Mutating a minibinder against isopentenyl-diphosphate Delta-isomerase

The surface covered by this 66-residue minibinder combined exposed aromatic side chains, several loops and a pocket lined with both positive and negative charges. It belonged to isopentenyl-diphosphate Delta-isomerase from the Pentapetalae group of plants.

Target sequence: MSALTSSGMCILVDESDRVVGHESKYNCHLWEKILSGNMLHRAFSVFLFNSKYELLLQQRSATKVTFPLVWTNTCCSHPLYRESELIEEDCLGVRNAAQRKLLDELGIPAEDLPVDQFTPLGRMLYKAPSDGKWGEHELDYLLFIVRNVSVHPNPDEVADVKYVNREEMKELLRKADAGEEGLKLSPWFRLVVDNFLFKWWDHFEKGTLKEAADMKTIHKL

Starting binder sequence: QRPGFLTKEELQDLIRQVEEAKRRGGKPPSQIAEYKEIKDLVKDPDIDEDEKQERLMEVSGKLFFD

This is the structural model for those sequences.
């Protein structure tokens, strides 16, 4: 029954990450509504690393309304207002949504992404305008996963993918800052890079990743 | 009218944005199921307006946003 009511909508939250309602993706991304009302909604950002300590990046499809052709972390999306994605315990709802969207966007089968393999490392709250009438206002769950997977990008969602090591990531940042080759990184990815990513990389290489987790703080960035 | 439903002007703007996005991606609009669904929904006089709006919001959300 609920598949036709609110199950395709974003989960609205307050700044303490308490569920307060639901709203369409369309309305949640209208900058005018973000500025004038409460469109704060849950989101997630996946950081998929292979066993060679390389991060999988995606370039957003040209058909995306927000941030077309921009490079970003592995996958970003929204848990939806449905029973399986509202589960709070151990971030299971958000981890279920991440598994679903990695299949949708990158063609990675669910059996290659067991939900218990996602490590929640933090939550951040950010607000950023996009082109035209659009923007983002999100409480973003930061999910880390280590898997060697085959990737089959969905061209309606993803224009390109690549793996980067630490030095290649630093070079991408330099190019983006310099405006070289039209290279752009998403604003939420930049927030993660500037505040967390290289510390996570260090912990991953040392086998101490869970020590980097801080799910108690909501980082207002 | 329910909060968040698209006006006629917003529906026309949505159609223009879909066409522009498809041209950037090199795909003709007729080859994308979500675009066709939006066009069919806008034109169908027999669908209840509240149901039409809910479907348009769902389909456009899939097409445009993560």
């Amino acid at each position: 029954m609920s598949a036709l009511t609110s199950s395709g909508m974003c989960i609205l939250v307050d700044e303490s990450d308490r569920v307060v309602g639901h709203e369409s993706k369309y309305n949640c991304h209208l900058w005018e509504k973000i500025l004038s009302g409460n469109m704060l909604h849950r989101a997630f950002s996946v950081f998929l690393f292979n066993s060679k300590y390389e991060l999988l990046l995606q370039q957003r499809s040209a058909t995306k309304v927000t941030f077309p052709l921009v490079w970003t972390n592995t996958c970003c999306s929204h848990p939806l207002y449905r029973e399986s994605e509202l589960i709070e315990e151990d971030c299971l709802g958000v981890r279920n949504a991440a598994q679903r969207k990695l299949l949708d966007e990158l063609g990675i089968p669910a059996e290659d992404l067991p939900v218990d393999q996602f490590t929640p490392l933090g939550r951040m709250l950010y607000k950023a305008p996009s082109d035209g009438k659009w923007g983002e206002h999100e409480l973003d769950y930061l999910l880390f996963i280590v898997r060697n997977v085959s990737v089959h990008p969905n061209p309606d969602e993803v224009a390109d993918v690549k793996y980067v090591n630490r030095e290649e990531m630093k070079e991408l940042l330099r190019k983006a800052d310099a405006g070289e080759e039209g290279l752009k990184l998403s604003p939420w990815f930049r927030l993660v890079v500037d505040n967390f990513l290289f510390k996570w990389w260090d912990h991953f290489e040392k086998g101490t990743l869970k020590e980097a987790a801080d799910m108690k703080t909501i980082h207002k960035l | 009218q329910r909060p968040g439903f698209l006006t006629k002007e917003e529906l026309q703007d949505l159609i223009r944005q879909v066409e522009e996005a498809k041209r950037r991606g090199g795909k003709p609009p007729s080859q994308i199921a979500e675009y066709k669904e939006i066009k069919d929904l806008v034109k169908d006089p027999d669908i209840d307006e509240d149901e039409k709006q809910e479907r348009l919001m769902e389909v456009s959300g899939k097409l445009f946003f993560d």

At the start, the binder's first helix lay across the target's Tyr26, Trp134 and Thr63. Binder Phe65 rested against the same aromatic residues, while binder Asp66 reached into the pocket and formed salt bridges with target Arg60 and Lys64. All structures and outcomes here came from computation, with no experimental measurement. Each variant was built on the running best, initially the starting design, and compared with it.

1. Q17M, M57Q and D66R together were predicted to diminish binding. Binder Gln17 had hydrogen-bonded to target Trp134, binder Met57 had touched target Ser24, and binder Asp66 had paired with the pocket's positive charges. Reversing that charge may have hurt, but the variant could not be placed reliably, and the mutations were not separated.

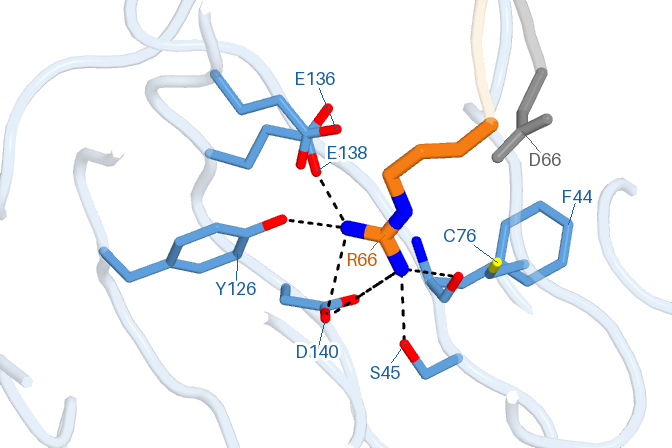
D66R is shown with the old side chain in gray, the new one in orange and target residues, including Cys76, Glu136 and Glu138, in blue. Dashes in these pictures mark polar contacts in a single prediction; the text counts only contacts that most of the models share.

2. D13E was predicted to be harmless but no help, so the starting design remained the running best. In the first helix, binder Asp13 had formed a salt bridge with target Lys133. Glutamate preserves the charge, although the modelled complex was too uncertain to show whether the bridge survived.

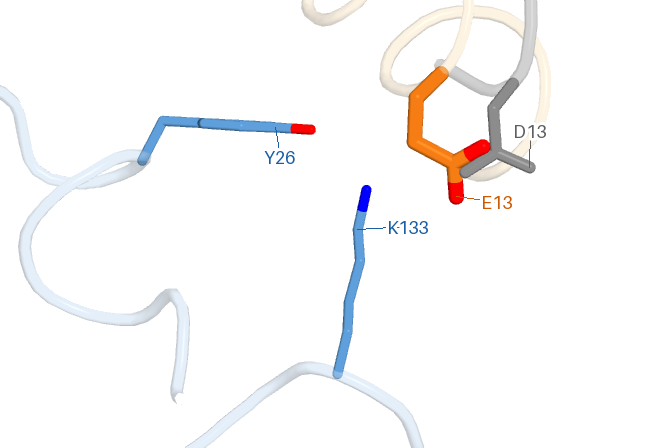
D13E is shown beside target Tyr26 and Lys133.

3. The variant with L6F, R24V and D66Y underperformed in silico. Binder Leu6 had leaned on target Tyr26, and binder Arg24 had hydrogen-bonded to the backbone of target Ala62 and Lys64. A valine side chain cannot make such bonds, nor can tyrosine replace the salt bridges of binder Asp66. Without a dependable structure, these remained only possible causes.

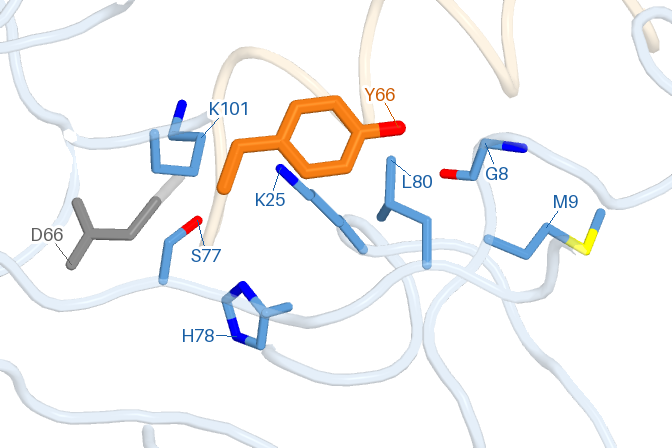
D66Y is overlaid on the earlier design's pose, near target Lys25, Ser77 and His78.

4. With E10Q, Q17L and M57N, the binder was predicted to bind far more tightly and became the running best. Binder Glu10 had only grazed target Tyr26, whereas Gln10 lay against it and hydrogen-bonded to target Asn27. Binder Leu17 gave up the hydrogen bond to target Trp134 and nestled against that ring and target Val65, a natural setting for a hydrophobic side chain. Binder Asn57 largely lost contact with target Ser24. The whole binder also shifted, and its Asp13 gained a hydrogen bond to target Tyr26, so no single mutation could take the credit.

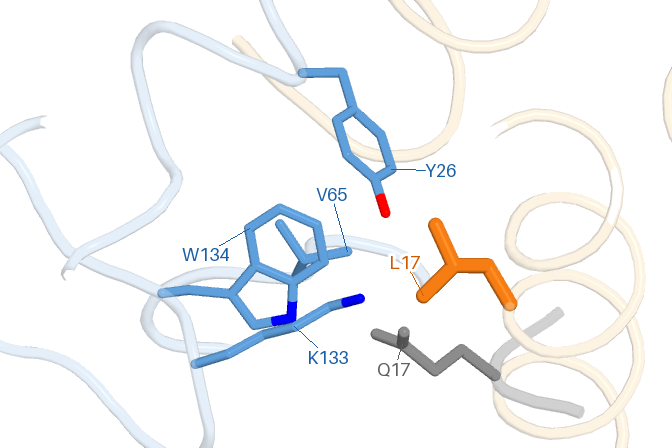
Q17L is shown among target Tyr26, Val65, Lys133 and Trp134.

5. G4N, L14M and E54M were computed to be strongly unfavorable as a set. Binder Asn4 replaced glycine's backbone hydrogen bond to target Glu23 with contacts to target Met9 and His22. Binder Met14 stayed on target Tyr26, and binder position 54 remained peripheral. The contacts did not explain the loss, though the loop may have needed glycine's flexibility.

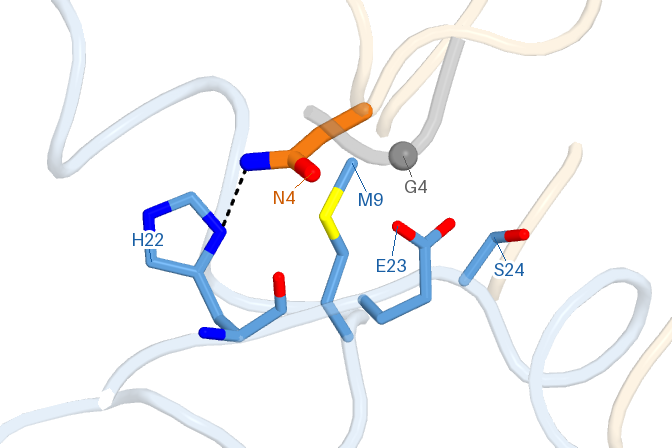
G4N is shown with target Met9, His22, Glu23 and Ser24.

6. D66K alone was predicted to be harmful. The binder's new lysine formed a salt bridge with target Glu138, but lost those with target Arg60 and Lys64, along with backbone hydrogen bonds to target Ser77 and His78. Reaching the acidic part of the pocket apparently did not repay the loss of the shorter residue's network.

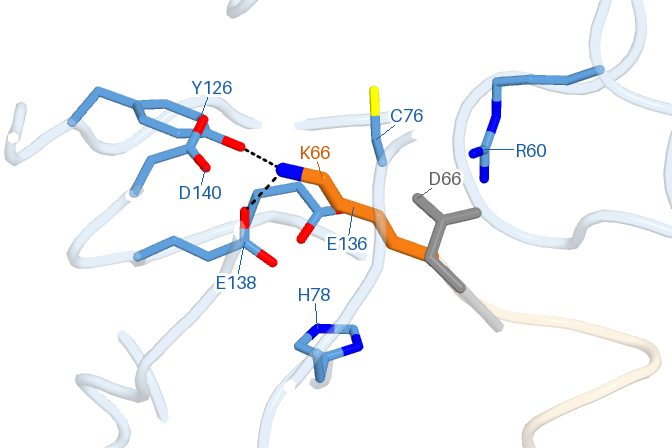
D66K is shown with target Arg60, Cys76, His78 and Glu138.

7. D13P was predicted to diminish binding sharply. Binder Asp13 had engaged target Tyr26 and Lys133, and the variant had no trustworthy bound arrangement. Proline lacks both the carboxylate and the backbone amide hydrogen used within a helix, so it may have damaged the contacts and the first helix together.

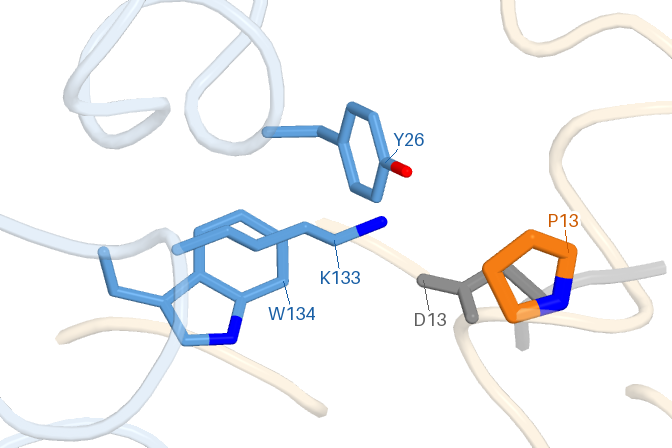
D13P is shown near target Tyr26, Lys133 and Trp134.

8. P28T was predicted to boost binding and was carried forward. In the loop after the first helix, binder Pro28 had made no lasting contact. Threonine touched target Pro155 and hydrogen-bonded to target Asp156, suggesting that a small hydrogen-bond donor suited this acidic loop. Elsewhere, binder Phe5 gained a backbone hydrogen bond to target Asn27.

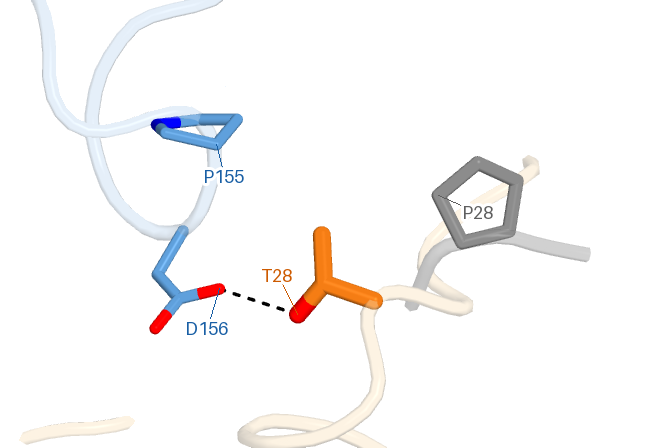
P28T is shown beside target Pro155 and Asp156.

9. The L17F variant was predicted to bind much more weakly. Binder Leu17 had fitted against target Val65 and Trp134; phenylalanine kept Trp134 but exchanged Val65 for target Tyr26, and contacts near the binder's N-terminus disappeared. Since both side chains are hydrophobic, size and shape probably made the difference.

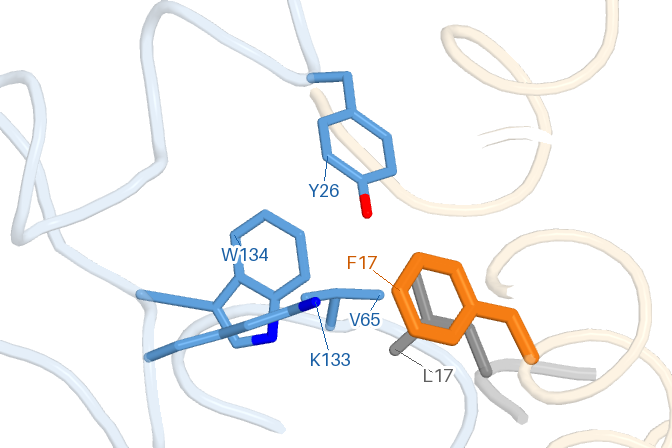
L17F is shown among target Tyr26, Val65 and Trp134.

10. L14F was computed to be roughly neutral and was not kept. Phenylalanine at binder position 14 lay against target Tyr26 just as leucine had, with some contacts gained and lost elsewhere. This part of the first helix seemed to have room for a ring without rewarding it.

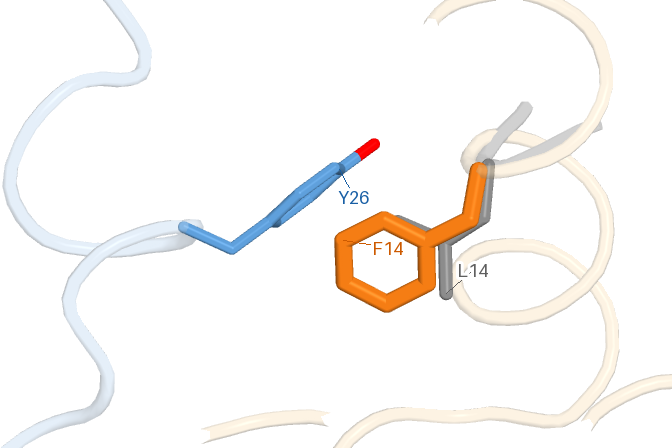
L14F is shown next to target Tyr26.

11. Combining R24T, E54L and F65I was predicted to be very harmful. Binder Arg24 had bonded to the backbone of target Ala62, binder Glu54 had touched target Thr5, and binder Phe65 had sat among target Lys25, Tyr26, His29, Val65 and Trp134. Losing that well-surrounded ring was a plausible cause, but it was not tested alone, and the variant's placement was uncertain.

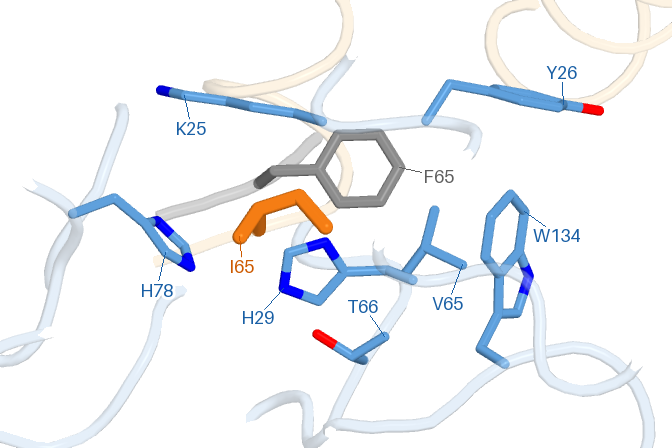
F65I is shown with target Tyr26, His29, Val65 and Trp134.

12. D66N left predicted binding about the same, and the running best stood. Binder Asn66 kept the backbone hydrogen bonds to target Lys25, Ser77 and His78, and hydrogen-bonded to target Arg60 in place of the salt bridges. Set beside D66K, this suggested that compact shape and polarity mattered more than negative charge, perhaps because target Glu105 and Glu136 lay close by.

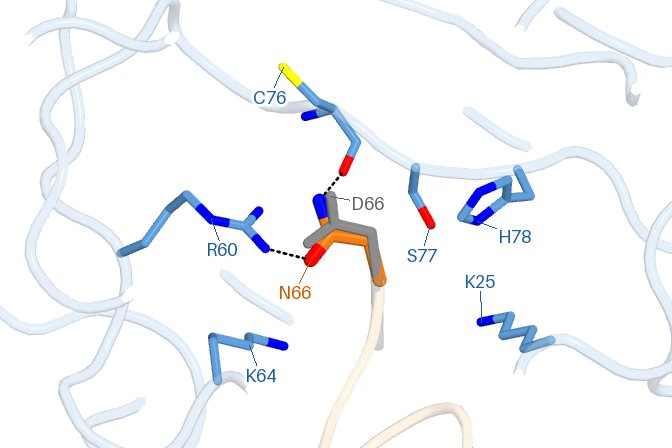
D66N is shown with target Lys25, Arg60, Lys64 and Ser77.

13. The F5E variant outperformed the running best in silico and replaced it. Binder Phe5, in the N-terminal loop, had made a backbone hydrogen bond to target Asn27, whereas glutamate only brushed target Leu4, Glu23 and Asn27. These contacts did not account for the gain.

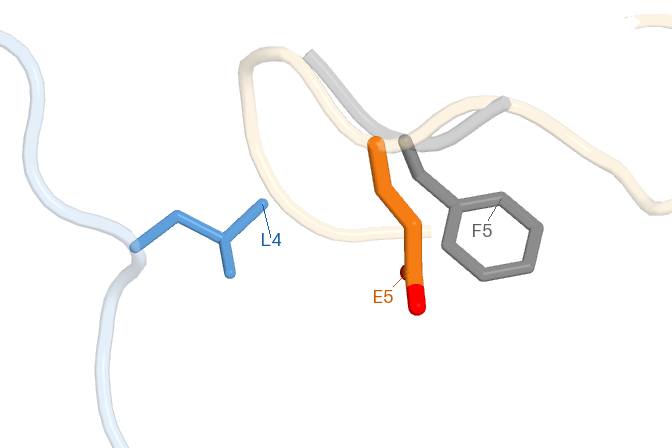
F5E is shown near target Leu4.

14. Q1G, A21E and E54R were predicted to diminish binding greatly. Binder Gln1 had contributed little contact, and binder position 21 still touched target Thr63. Binder Glu54, however, had hydrogen-bonded to target Thr5, while arginine retained only the contact with target Leu4. Binder Leu17 also came away from target Trp134, and either loss could have contributed.

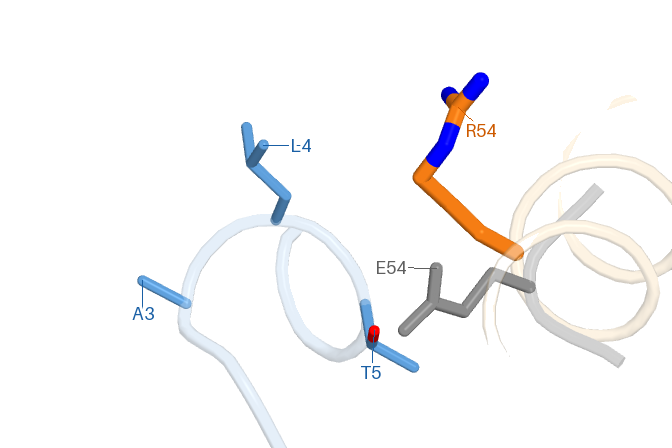
E54R is shown beside target Ala3, Leu4 and Thr5.

15. T28E, L63F and D66I were computed to be highly unfavorable. Binder Thr28 had hydrogen-bonded to target Asp156, which glutamate might repel, while binder Leu63 had scarcely reached the target. Isoleucine at binder position 66 would have offered the charged pocket a nonpolar side chain. No reliable complex emerged to distinguish these explanations.

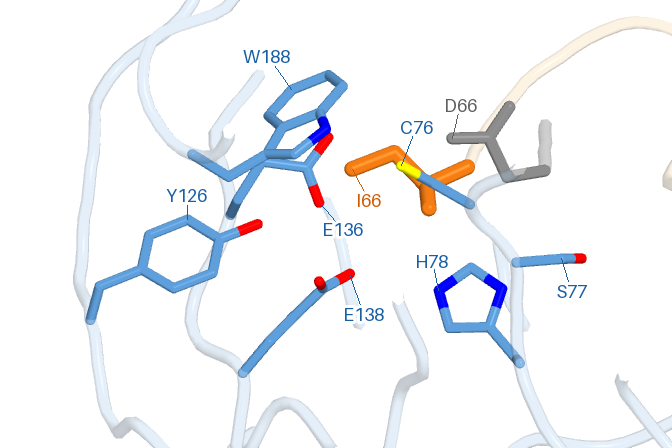
D66I is shown with target Cys76, Ser77, His78 and Glu136.

16. With Q10E, Q31N and D66R, the binder was predicted to bind far more weakly. Binder Gln10 had engaged target Tyr26 and Asn27, and binder Gln31 had rested on target Asp156. The new contacts could not be assigned with confidence. The result fitted a poor tolerance for long, positive side chains at binder position 66, without isolating that effect.

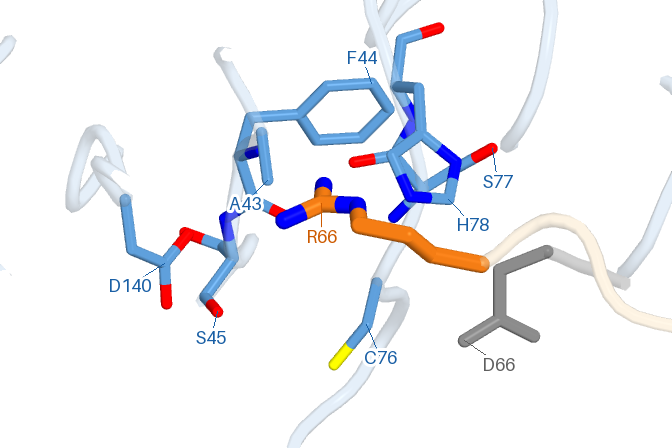
D66R is overlaid on the earlier design's pose, near target Cys76, Ser77 and His78.

17. The combination of P3L, Q31Y and D50K underperformed by a wide margin in silico. The binder's Pro3, Gln31 and Asp50 had touched the target's His22, Asp156 and Leu4, respectively. Each replacement was larger and might have crowded its site, but the binding geometry was too uncertain to tell.

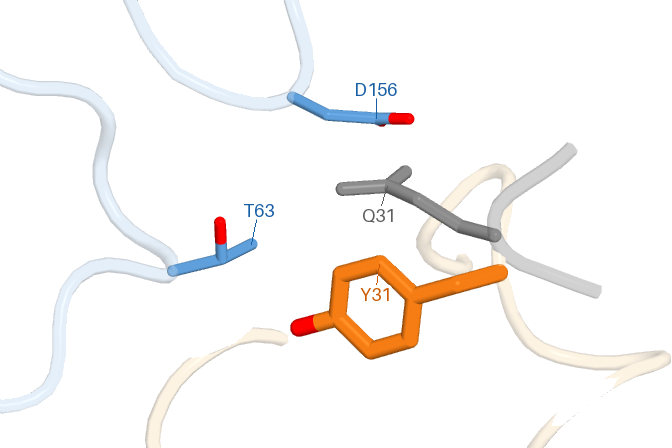
Q31Y is shown with target Thr63 and Asp156.

18. K62H was predicted to make little difference and was not adopted. In the third helix, binder Lys62 had only skimmed target Glu157. Histidine hydrogen-bonded to target Asp104, and binder Gln31 gained a bond to target Thr63. Such bonds may bring little benefit when they merely replace bonds to water.

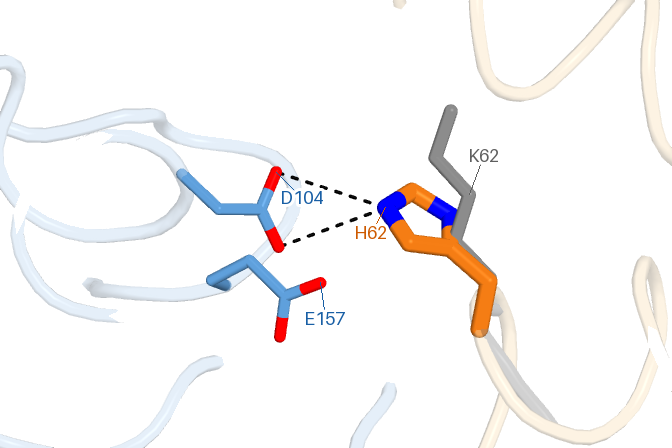
K62H is shown with target Asp104 and Glu157.

The best design overall was variant 13, which carried F5E, E10Q, Q17L, P28T and M57N. It was predicted to bind far more tightly than the start, and its interface was modelled with confidence.

Final binder sequence: QRPGELTKEQLQDLIRLVEEAKRRGGKTPSQIAEYKEIKDLVKDPDIDEDEKQERLNEVSGKLFFD

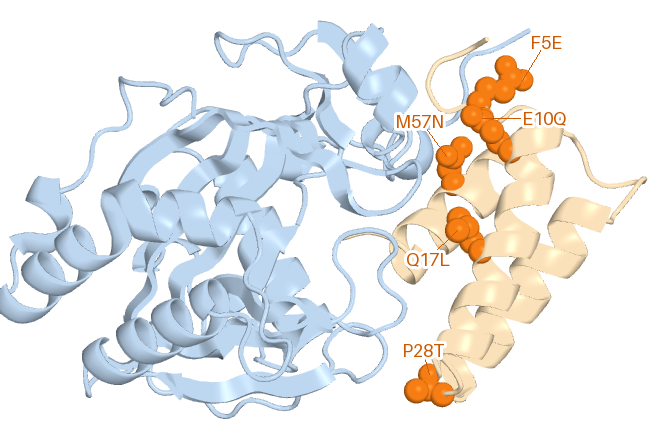
The final complex is shown with the target in pale blue, the binder in pale orange and the side chains that differ from the start as orange spheres.

The predictions favored a binder that covered target Tyr26, Val65 and Trp134 with well-fitted hydrophobic side chains: leucine rather than phenylalanine at binder position 17, either one at 14, and the retained phenylalanine at 65. Around this core, the preferred design paired binder Gln10 with target Asn27, an acidic residue at binder position 13 with target Lys133, and binder Thr28 with target Asp156. The charged pocket was best served by a compact polar residue, aspartate or asparagine, at binder position 66. Glutamate was preferred to phenylalanine at binder position 5, for unclear reasons.

The clearest things to avoid in the binder, according to the predictions, were proline at 13, phenylalanine at 17 and lysine at 66. They also favored keeping binder Gly4, Arg24, Glu54 and Phe65 and avoiding other bulky residues at 66, although that evidence came only from variants with several mutations.